# Shaping a minibinder against a BLUF domain protein

Our target was a BLUF domain-containing protein from Alphaproteobacteria: MIDGSHPQSLLYVSHSCLVRPRDDLEIARIIEVSRERNRALDVTGALIATYRFFAQILEGPDAALDELMASIARDWRHREVTVVRREALSARRFDGWSMAYSGAAGYVDRDIAPLFTRSGLGSLPDTDRLIRLLREFVRSPL

We began with this 71-residue minibinder: MSRRERLREILEELIRMMPLSEKDAKIAYALFDKIADEDGVEKAPSPSRDAILALRIRDGKAFPFIGYPKN

Predicted starting complex, target first:
Amino acid sequence: MIDGSHPQSLLYVSHSCLVRPRDDLEIARIIEVSRERNRALDVTGALIATYRFFAQILEGPDAALDELMASIARDWRHREVTVVRREALSARRFDGWSMAYSGAAGYVDRDIAPLFTRSGLGSLPDTDRLIRLLREFVRSPL
Amino acid sequence: MSRRERLREILEELIRMMPLSEKDAKIAYALFDKIADEDGVEKAPSPSRDAILALRIRDGKAFPFIGYPKN
Repeated sequence: MIDGSHPQSLLYVSHSCLVRPRDDLEIARIIEVSRERNRALDVTGALIATYRFFAQILEGPDAALDELMASIARDWRHREVTVVRREALSARRFDGWSMAYSGAAGYVDRDIAPLFTRSGLGSLPDTDRLIRLLREFVRSPL
Repeated sequence: MSRRERLREILEELIRMMPLSEKDAKIAYALFDKIADEDGVEKAPSPSRDAILALRIRDGKAFPFIGYPKN
């Protein structure tokens, strides 16, 4: 039985294996599959996909996050998947699933790249900055 | 490259990922053109009632968005 009175939060970063525009259809597939799967698993969150990186925060039951991360770890579109934070929340911070897509946004890459060379608590300020960025991408016209 | 050209390119990518009808795409292009020269927020017609396609411009940074909020 899942003891999920509080949602869990997981943030990961990864290198994108996609080459655009050749692989643009693969991003559309990520969006389509993620919408249905996340709703079915009671998962909310946000995804940023730059040309170089993915960064995603997922909120939901612990078992659902484990299932999703196992799937992501096997996914050819990701490389060097690195979980940079996992914690329990008192309340969710995202009210659905969303994709913040910035494409060629070089400024976003600057916030993601340092997280690959650090593990655990040593990167707390960088991780907090990325979480704030993810929330900023999704807060406007909703 | 001009701000207007960059915004058009971003919108074309978003529509490729979440296709709109020809009518709705035309409306989306017109709405996003309104913020081409200044900061602002525009929402395109939704391809379904639970989906939002939007673009926010703030301090010269683009925040493109495809979302499926619960409400």

At the site, the binder's third strand paired with the target strand around Met99. Its first helix lay against the target's Ile27, Ile31 and Tyr101, and its second strand reached the target's Glu136. Every structure and binding outcome here was computed, and none was measured.

Each step mutated the reference, meaning the best design up to that point.

## The paired strand and the first helix

We start with Gly67Leu, which was predicted to bind far less strongly than the reference. The glycine, in the third strand, had only grazed the target's Trp97 and Ser98, and with leucine the binder could not be placed reliably. Perhaps the paired strands left no room for a branched side chain.

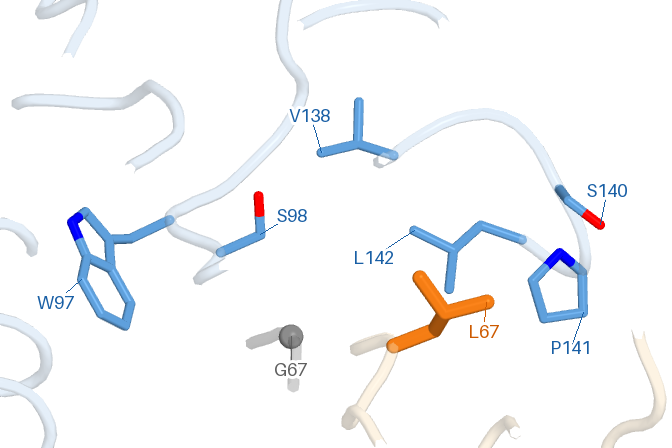
Gly67Leu overlaid on the earlier pose near Trp97, Ser98 and Val138, with the old side chain gray, the new one orange and target residues blue. Throughout, dashed lines are the polar contacts of just the one model drawn; the discussion ignores those that don't recur across predictions.

Next came Leu14Val, Met17Tyr, Asp50Trp and Ile66Tyr, together far weaker than the reference in the prediction. Leu14 and Met17 had touched the target's Tyr101, Asp50 had formed a salt bridge with its Arg39, and Ile66 had paired with its Met99 backbone. No dependable pose emerged. The added aromatic bulk may have been too much, but no single mutation could be blamed.

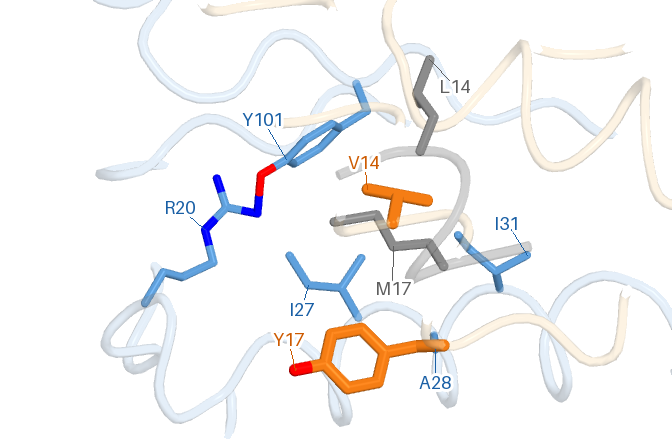
Met17Tyr and Leu14Val overlaid on the earlier pose near the target's Ile27, Ile31 and Tyr101.

For Met17Asn, the computed verdict was an improvement. Methionine in the first helix had rested against the target's Ile27, Ile31 and Tyr101. Asparagine hydrogen-bonded to the target's Tyr51, while its backbone bonded to Tyr101. The pose shifted, bringing binder Leu14 onto the target's Ala104 and Ala105 and giving up the salt bridge from binder Arg16 to target Asp24. A short polar side chain apparently suited this new arrangement, and the variant became the reference.

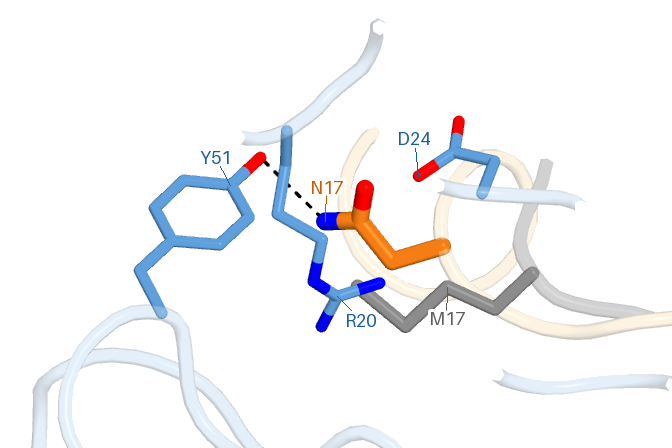
Met17Asn near the target's Arg20, Asp24 and Tyr51, with the old binder overlaid on the new pose.

Leu14Glu then behaved as a poorer binder in the model. Leucine had covered the target's Ala104 and Ala105; glutamate hydrogen-bonded to Tyr101 and the Ala105 backbone. Meanwhile, binder Ile10 lost the target's Tyr107, Met18 lost Tyr101 and Pro19 lost Ile27. Those losses may have outweighed the new bonds, and leucine stayed for now.

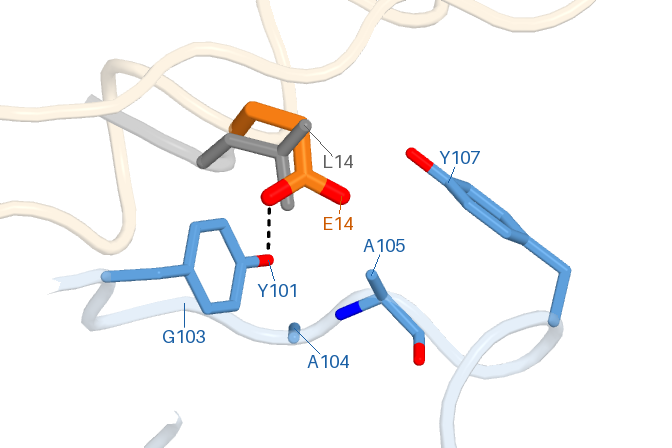
Leu14Glu beside the target's Tyr101, Ala104, Ala105 and Tyr107.

## Across the binder's sheet

With Met18Phe, Lys43Ala, Arg56Ile and Lys61Glu, the binder was predicted to hold the target much less firmly. Phe18 added contact with the target's Ile27 and Ile31, and Glu61 formed a salt bridge with its Arg110. However, Ala43 could not reproduce lysine's hydrogen bonds to the target backbone at Phe137 and Ser140, and Ile56 gave up the salt bridge to Glu136. Any of the mutations could have contributed.

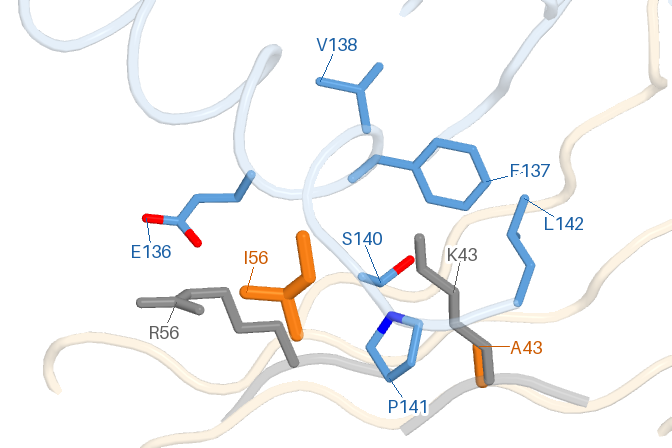
Lys43Ala and Arg56Ile near the target's Glu136, Phe137 and Ser140.

According to the prediction, Phe63Met made the binder no better or worse at holding the target. This third-strand phenylalanine had touched the target's Tyr107 and Leu133. Methionine kept Leu133 and exchanged Tyr107 for Ile48 and Ser102, plausibly an even trade between hydrophobic side chains. We kept phenylalanine.

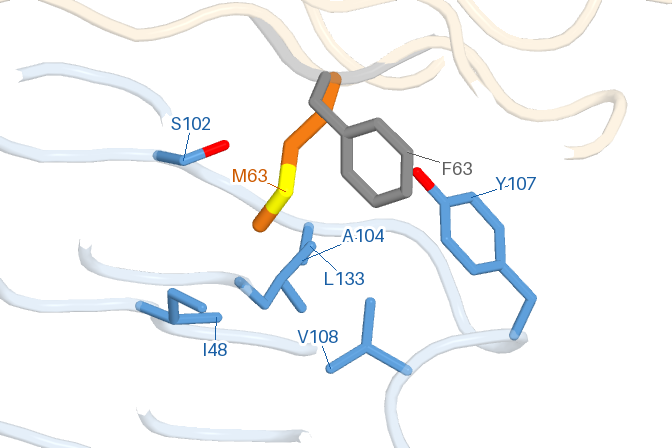
Phe63Met among the target's Ile48, Ser102, Tyr107 and Leu133.

The variant carrying Ala28Val, Ala62Pro, Pro64Leu and Phe65Met was computed to bind more strongly than the reference. Binder position 28 had no lasting target contact either way, and positions 62 and 64 kept their backbone hydrogen bonds to the target's Tyr107 and Ser102. Phe65 had touched the target's Ser102 and Phe137, whereas Met65 reached Ala100, Tyr101 and Phe137. Binder Phe63 also moved off Tyr107 toward Ser102 and Ala104. The strand may have settled more comfortably, though the credit belonged to the group. All four mutations were carried forward.

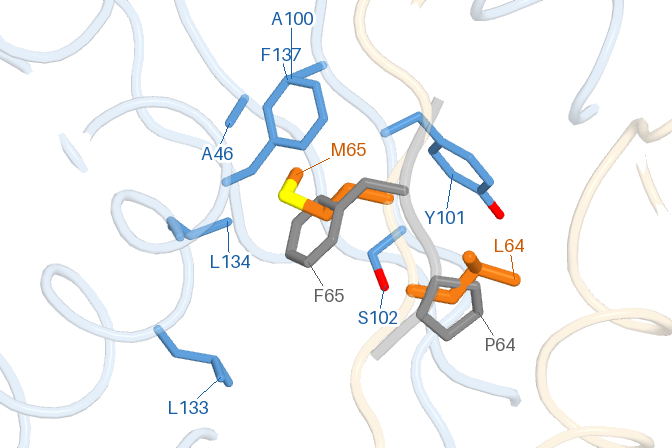
Phe65Met and Pro64Leu beside the target's Ala100, Tyr101, Ser102 and Phe137.

Now compare Leu14Ser, Arg56Lys, Met65Val and Tyr68Lys with that reference: far weaker, by prediction. The model found no trustworthy placement. Leu14 had covered the target's Ala104 and Ala105, Arg56 had bridged to Glu136, Met65 had reached Phe137, and Tyr68 had lain against Ile31, Arg35 and Met99. Shrinking hydrophobic side chains and putting lysine near the target's Arg35 were both plausible costs.

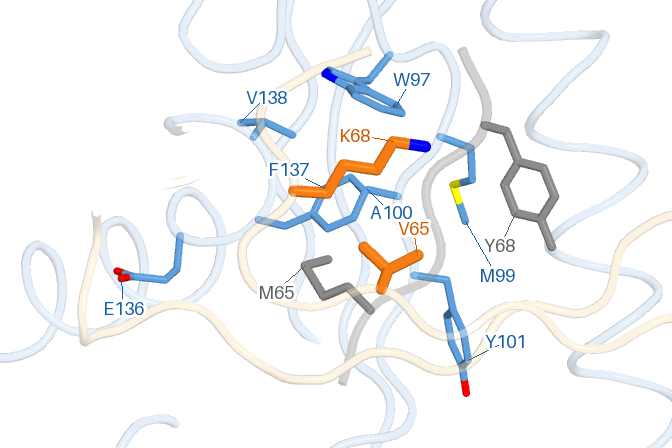
Tyr68Lys and Met65Val overlaid on the earlier pose near the target's Met99, Ala100, Tyr101 and Phe137.

Lys61Arg amounted to a neutral change in the calculation. Both side chains rested on the target's Tyr107, although arginine brought its positive charge close to the target's Arg110. Preserving the contact with the ring may have been enough. Lysine remained.

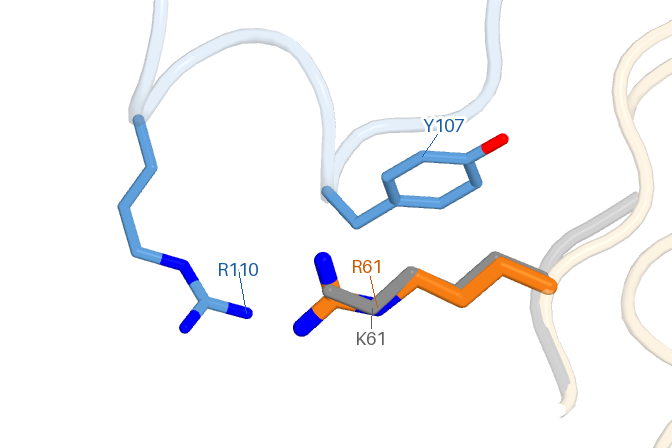
Lys61Arg beside the target's Tyr107 and Arg110.

The combination of Glu13Tyr, Asn17Tyr, Lys43Ala and Phe63Leu was modelled as a severely compromised binder. Its position on the target was left uncertain. Glu13 had touched the target's Ala105, Asn17 had hydrogen-bonded to Arg20 and Tyr51, Lys43 had bonded to the target backbone, and Phe63 had sat between Ile48 and Leu133. Both variants with tyrosine at 17 fared badly, but each carried other mutations.

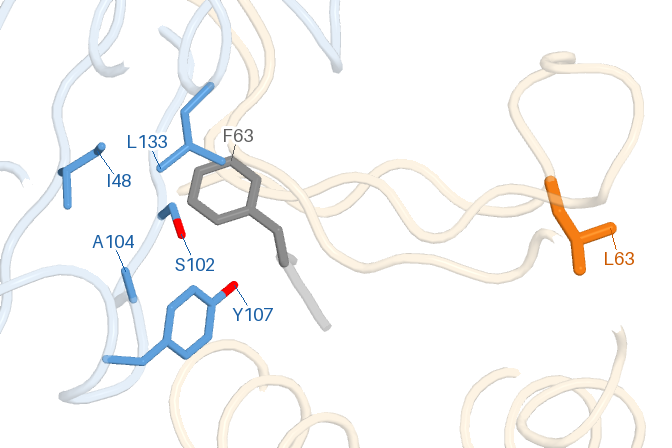
Phe63Leu overlaid on the earlier pose among the target's Ile48, Ser102, Ala104 and Leu133.

With Lys43Tyr, Ala54Lys, Phe63Tyr and Met65Phe, the binder was expected to hold the target about as firmly as before. Tyr43 traded hydrogen bonds to the target backbone for contact with Pro141, and Lys54 only brushed the Phe137 that alanine had touched. Tyr63 left the target's Ile48 for Tyr107, Val108 and Phe137, while Phe65 kept Ala100 and Phe137 and added Val138. New aromatic contacts may have offset the losses. The reference stood.

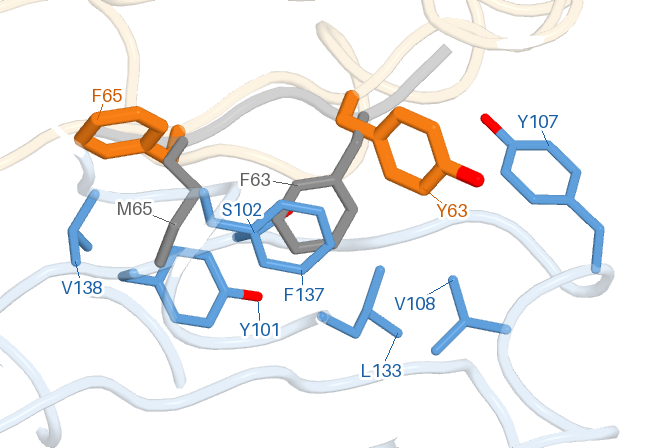
Met65Phe and Phe63Tyr near the target's Tyr107, Val108, Leu133, Phe137 and Val138.

## The loop around the target's Ala105 and the helix at Glu136

Leu14Glu came up again, and according to the prediction it made the binder better at holding the target. This time glutamate kept leucine's contacts with the target's Ala104 and Ala105. Binder Ile10 regained the target's Tyr107, and Asn17 added a hydrogen bond to its Gly103 backbone. The same mutation had hurt before the mutations at 28, 62, 64 and 65, so its value seemed to depend on how the rest of the binder sat. This became the reference.

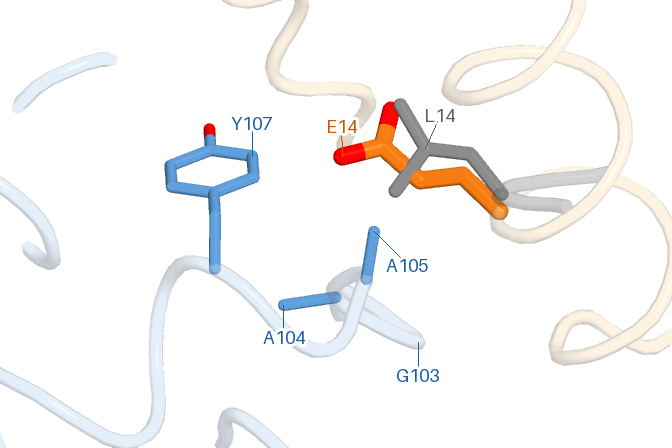
Leu14Glu beside the target's Gly103, Ala104, Ala105 and Tyr107.

Glu42Phe, Ile52Met, Arg58Ala and Phe63Tyr together were predicted to bind far less strongly. Binder position 42 stayed clear of the target, and Met52 kept the target's Trp97 while adding Leu142. Ala58 lost arginine's salt bridge to Glu136, and Tyr63 again moved from Ile48 toward Tyr107. Since Tyr63 had been tolerated in another combination, the lost bridge was a reasonable suspect, though it was never tested alone.

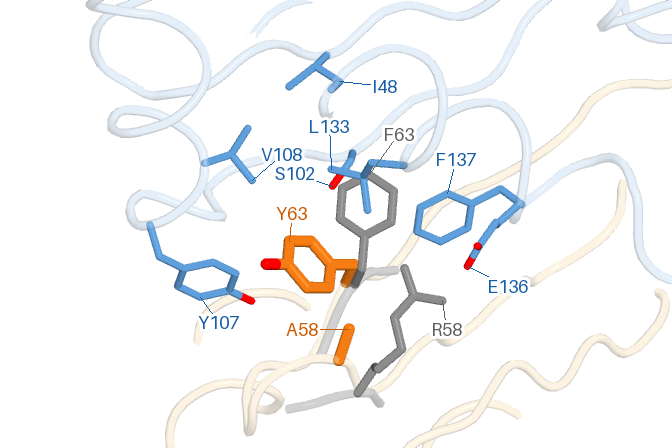
Phe63Tyr and Arg58Ala near the target's Ile48, Tyr107, Leu133 and Glu136.

Phe63Met, set against this newer reference, was computed to be weaker. Methionine retained the target's Ile48 and Leu133 but lost Ser102 and Ala104. It had been neutral when phenylalanine touched neither of those residues, which suggested that the ring now filled the space more fully than methionine could. Phenylalanine stayed.

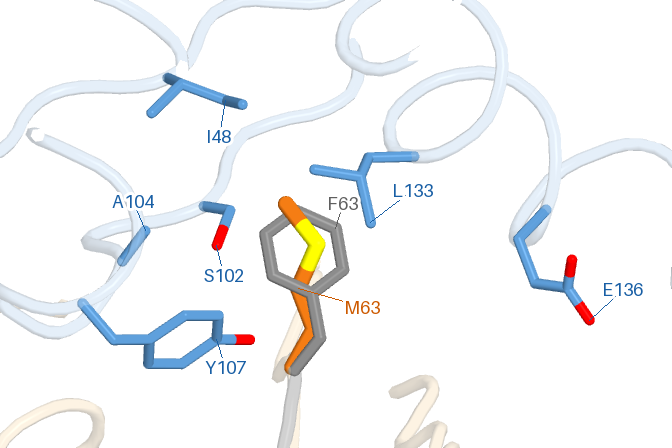
Phe63Met among the target's Ile48, Ser102, Ala104 and Leu133.

## Around the target's Tyr101 and the flanks of the site

For Ile66Arg, the predicted result was a large setback. In the reference pose, isoleucine had lain against the target's Tyr101 and shared a backbone hydrogen bond with it. With arginine, no convincing arrangement was found. A long, charged side chain probably suited this strand pairing poorly, particularly with the target's Arg35 nearby.

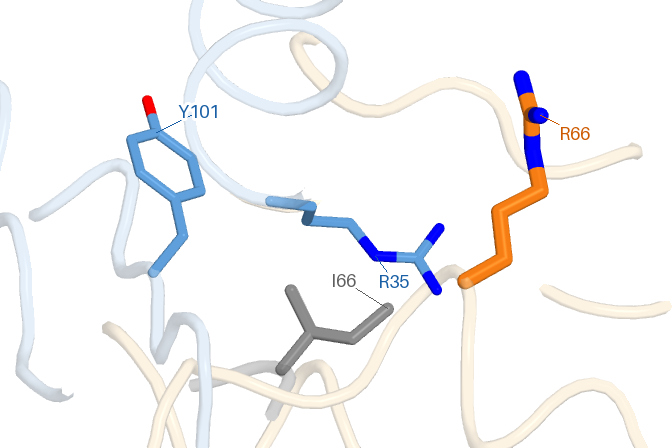
Ile66Arg overlaid on the earlier pose near the target's Arg35 and Tyr101.

Glu13Asn behaved as a weaker binder in the model. Glutamate in the first helix had touched the target's Ala105 and hydrogen-bonded to its Gly106 backbone. The shorter asparagine hardly reached Ala105 and made no such bond, so reach may have mattered. Binder Ile10 also lost the target's Tyr107, and Lys70 lost its salt bridge to the target's Asp42. We kept glutamate.

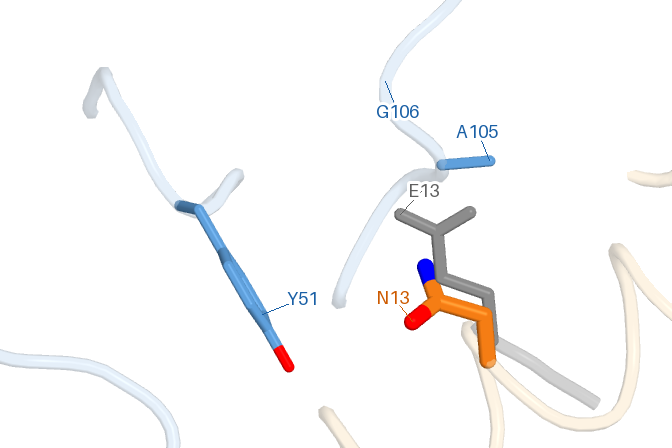
Glu13Asn near the target's Tyr51, Ala105 and Gly106.

With Arg56Glu, the binder was computed to hold the target just as firmly. That may surprise you, because a salt bridge to the target's Glu136 became a meeting of like charges. Binder Ile52 picked up the target's Leu142, but the contacts did not really explain the tolerance. Arginine was retained.

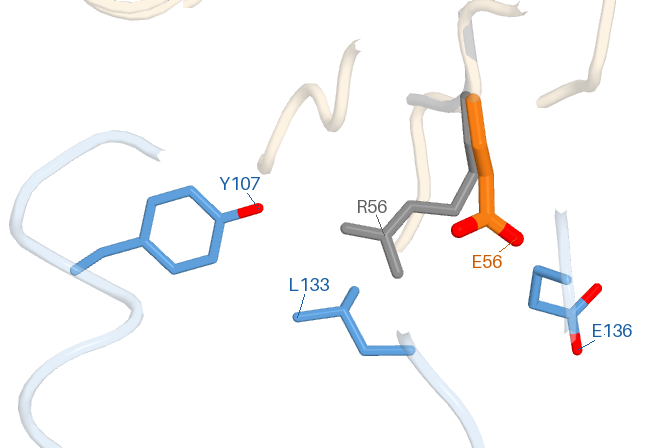
Arg56Glu near the target's Tyr107, Leu133 and Glu136.

According to the prediction, Ile10Tyr, Ile52Phe, Leu64Phe and Met65Leu made the binder much worse at holding the target. Phe52 kept the target's Trp97, and Phe64 kept the backbone bond to Ser102. But Tyr10 lost isoleucine's contact with Tyr107, and Leu65 lost methionine's contact with Tyr101. Hydrogen bonds from binder Glu13 and Asn17 to the target's Gly106, Gly103 and Tyr101 also vanished, suggesting that the group had loosened the first helix.

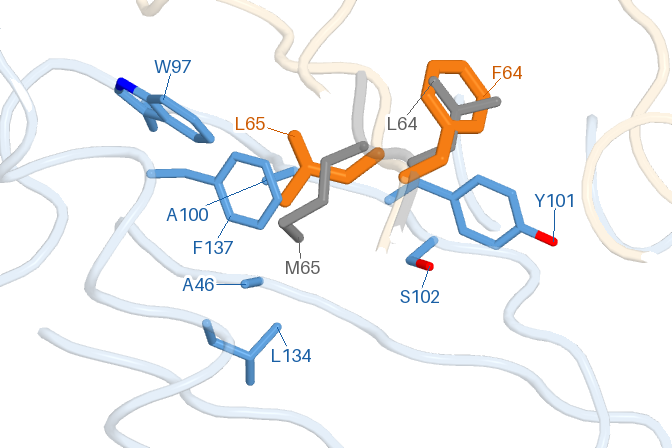
Met65Leu and Leu64Phe near the target's Ala100, Tyr101, Ser102 and Phe137.

## What this target asks of a binder

The best design overall carried Leu14Glu, Met17Asn, Ala28Val, Ala62Pro, Pro64Leu and Phe65Met: MSRRERLREILEEEIRNMPLSEKDAKIVYALFDKIADEDGVEKAPSPSRDAILALRIRDGKPFLMIGYPKN

It was predicted to bind far better than the start, with a confidently modelled interface.

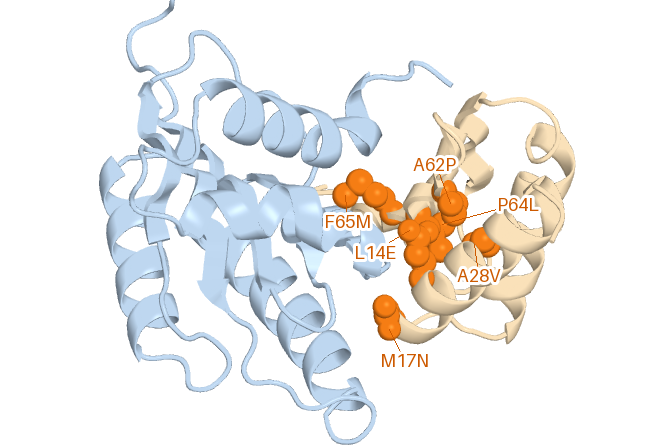
The final complex, with the target pale blue, the binder pale orange and side chains that differ from the start as orange spheres.

So what did the predictions favor? They favored a third strand whose backbone paired with the target along Ser98 to Ser102, with hydrophobic side chains filling in around it. Binder position 63 did best with phenylalanine between the target's Ile48 and Leu133, and 65 accommodated methionine or phenylalanine against Phe137. Ile66 lay on the target's Tyr101, and Tyr68 against its Ile31 and Met99.

On the first helix, the predictions favored asparagine at 17 for the target's Tyr51 and glutamate at 13 for its Gly106 backbone. Glutamate at 14 helped only in the later background, where Ile10 met the target's Tyr107. Positions 56 and 61 tolerated the single mutations tried, while Arg58, facing the target's Glu136, seemed worth keeping on less direct evidence.

The clearest things to avoid were leucine in place of Gly67 and arginine at 66, followed by asparagine at 13 and, in the later background, methionine at 63. Tyrosine at 17 also deserved caution, although it appeared only alongside other mutations.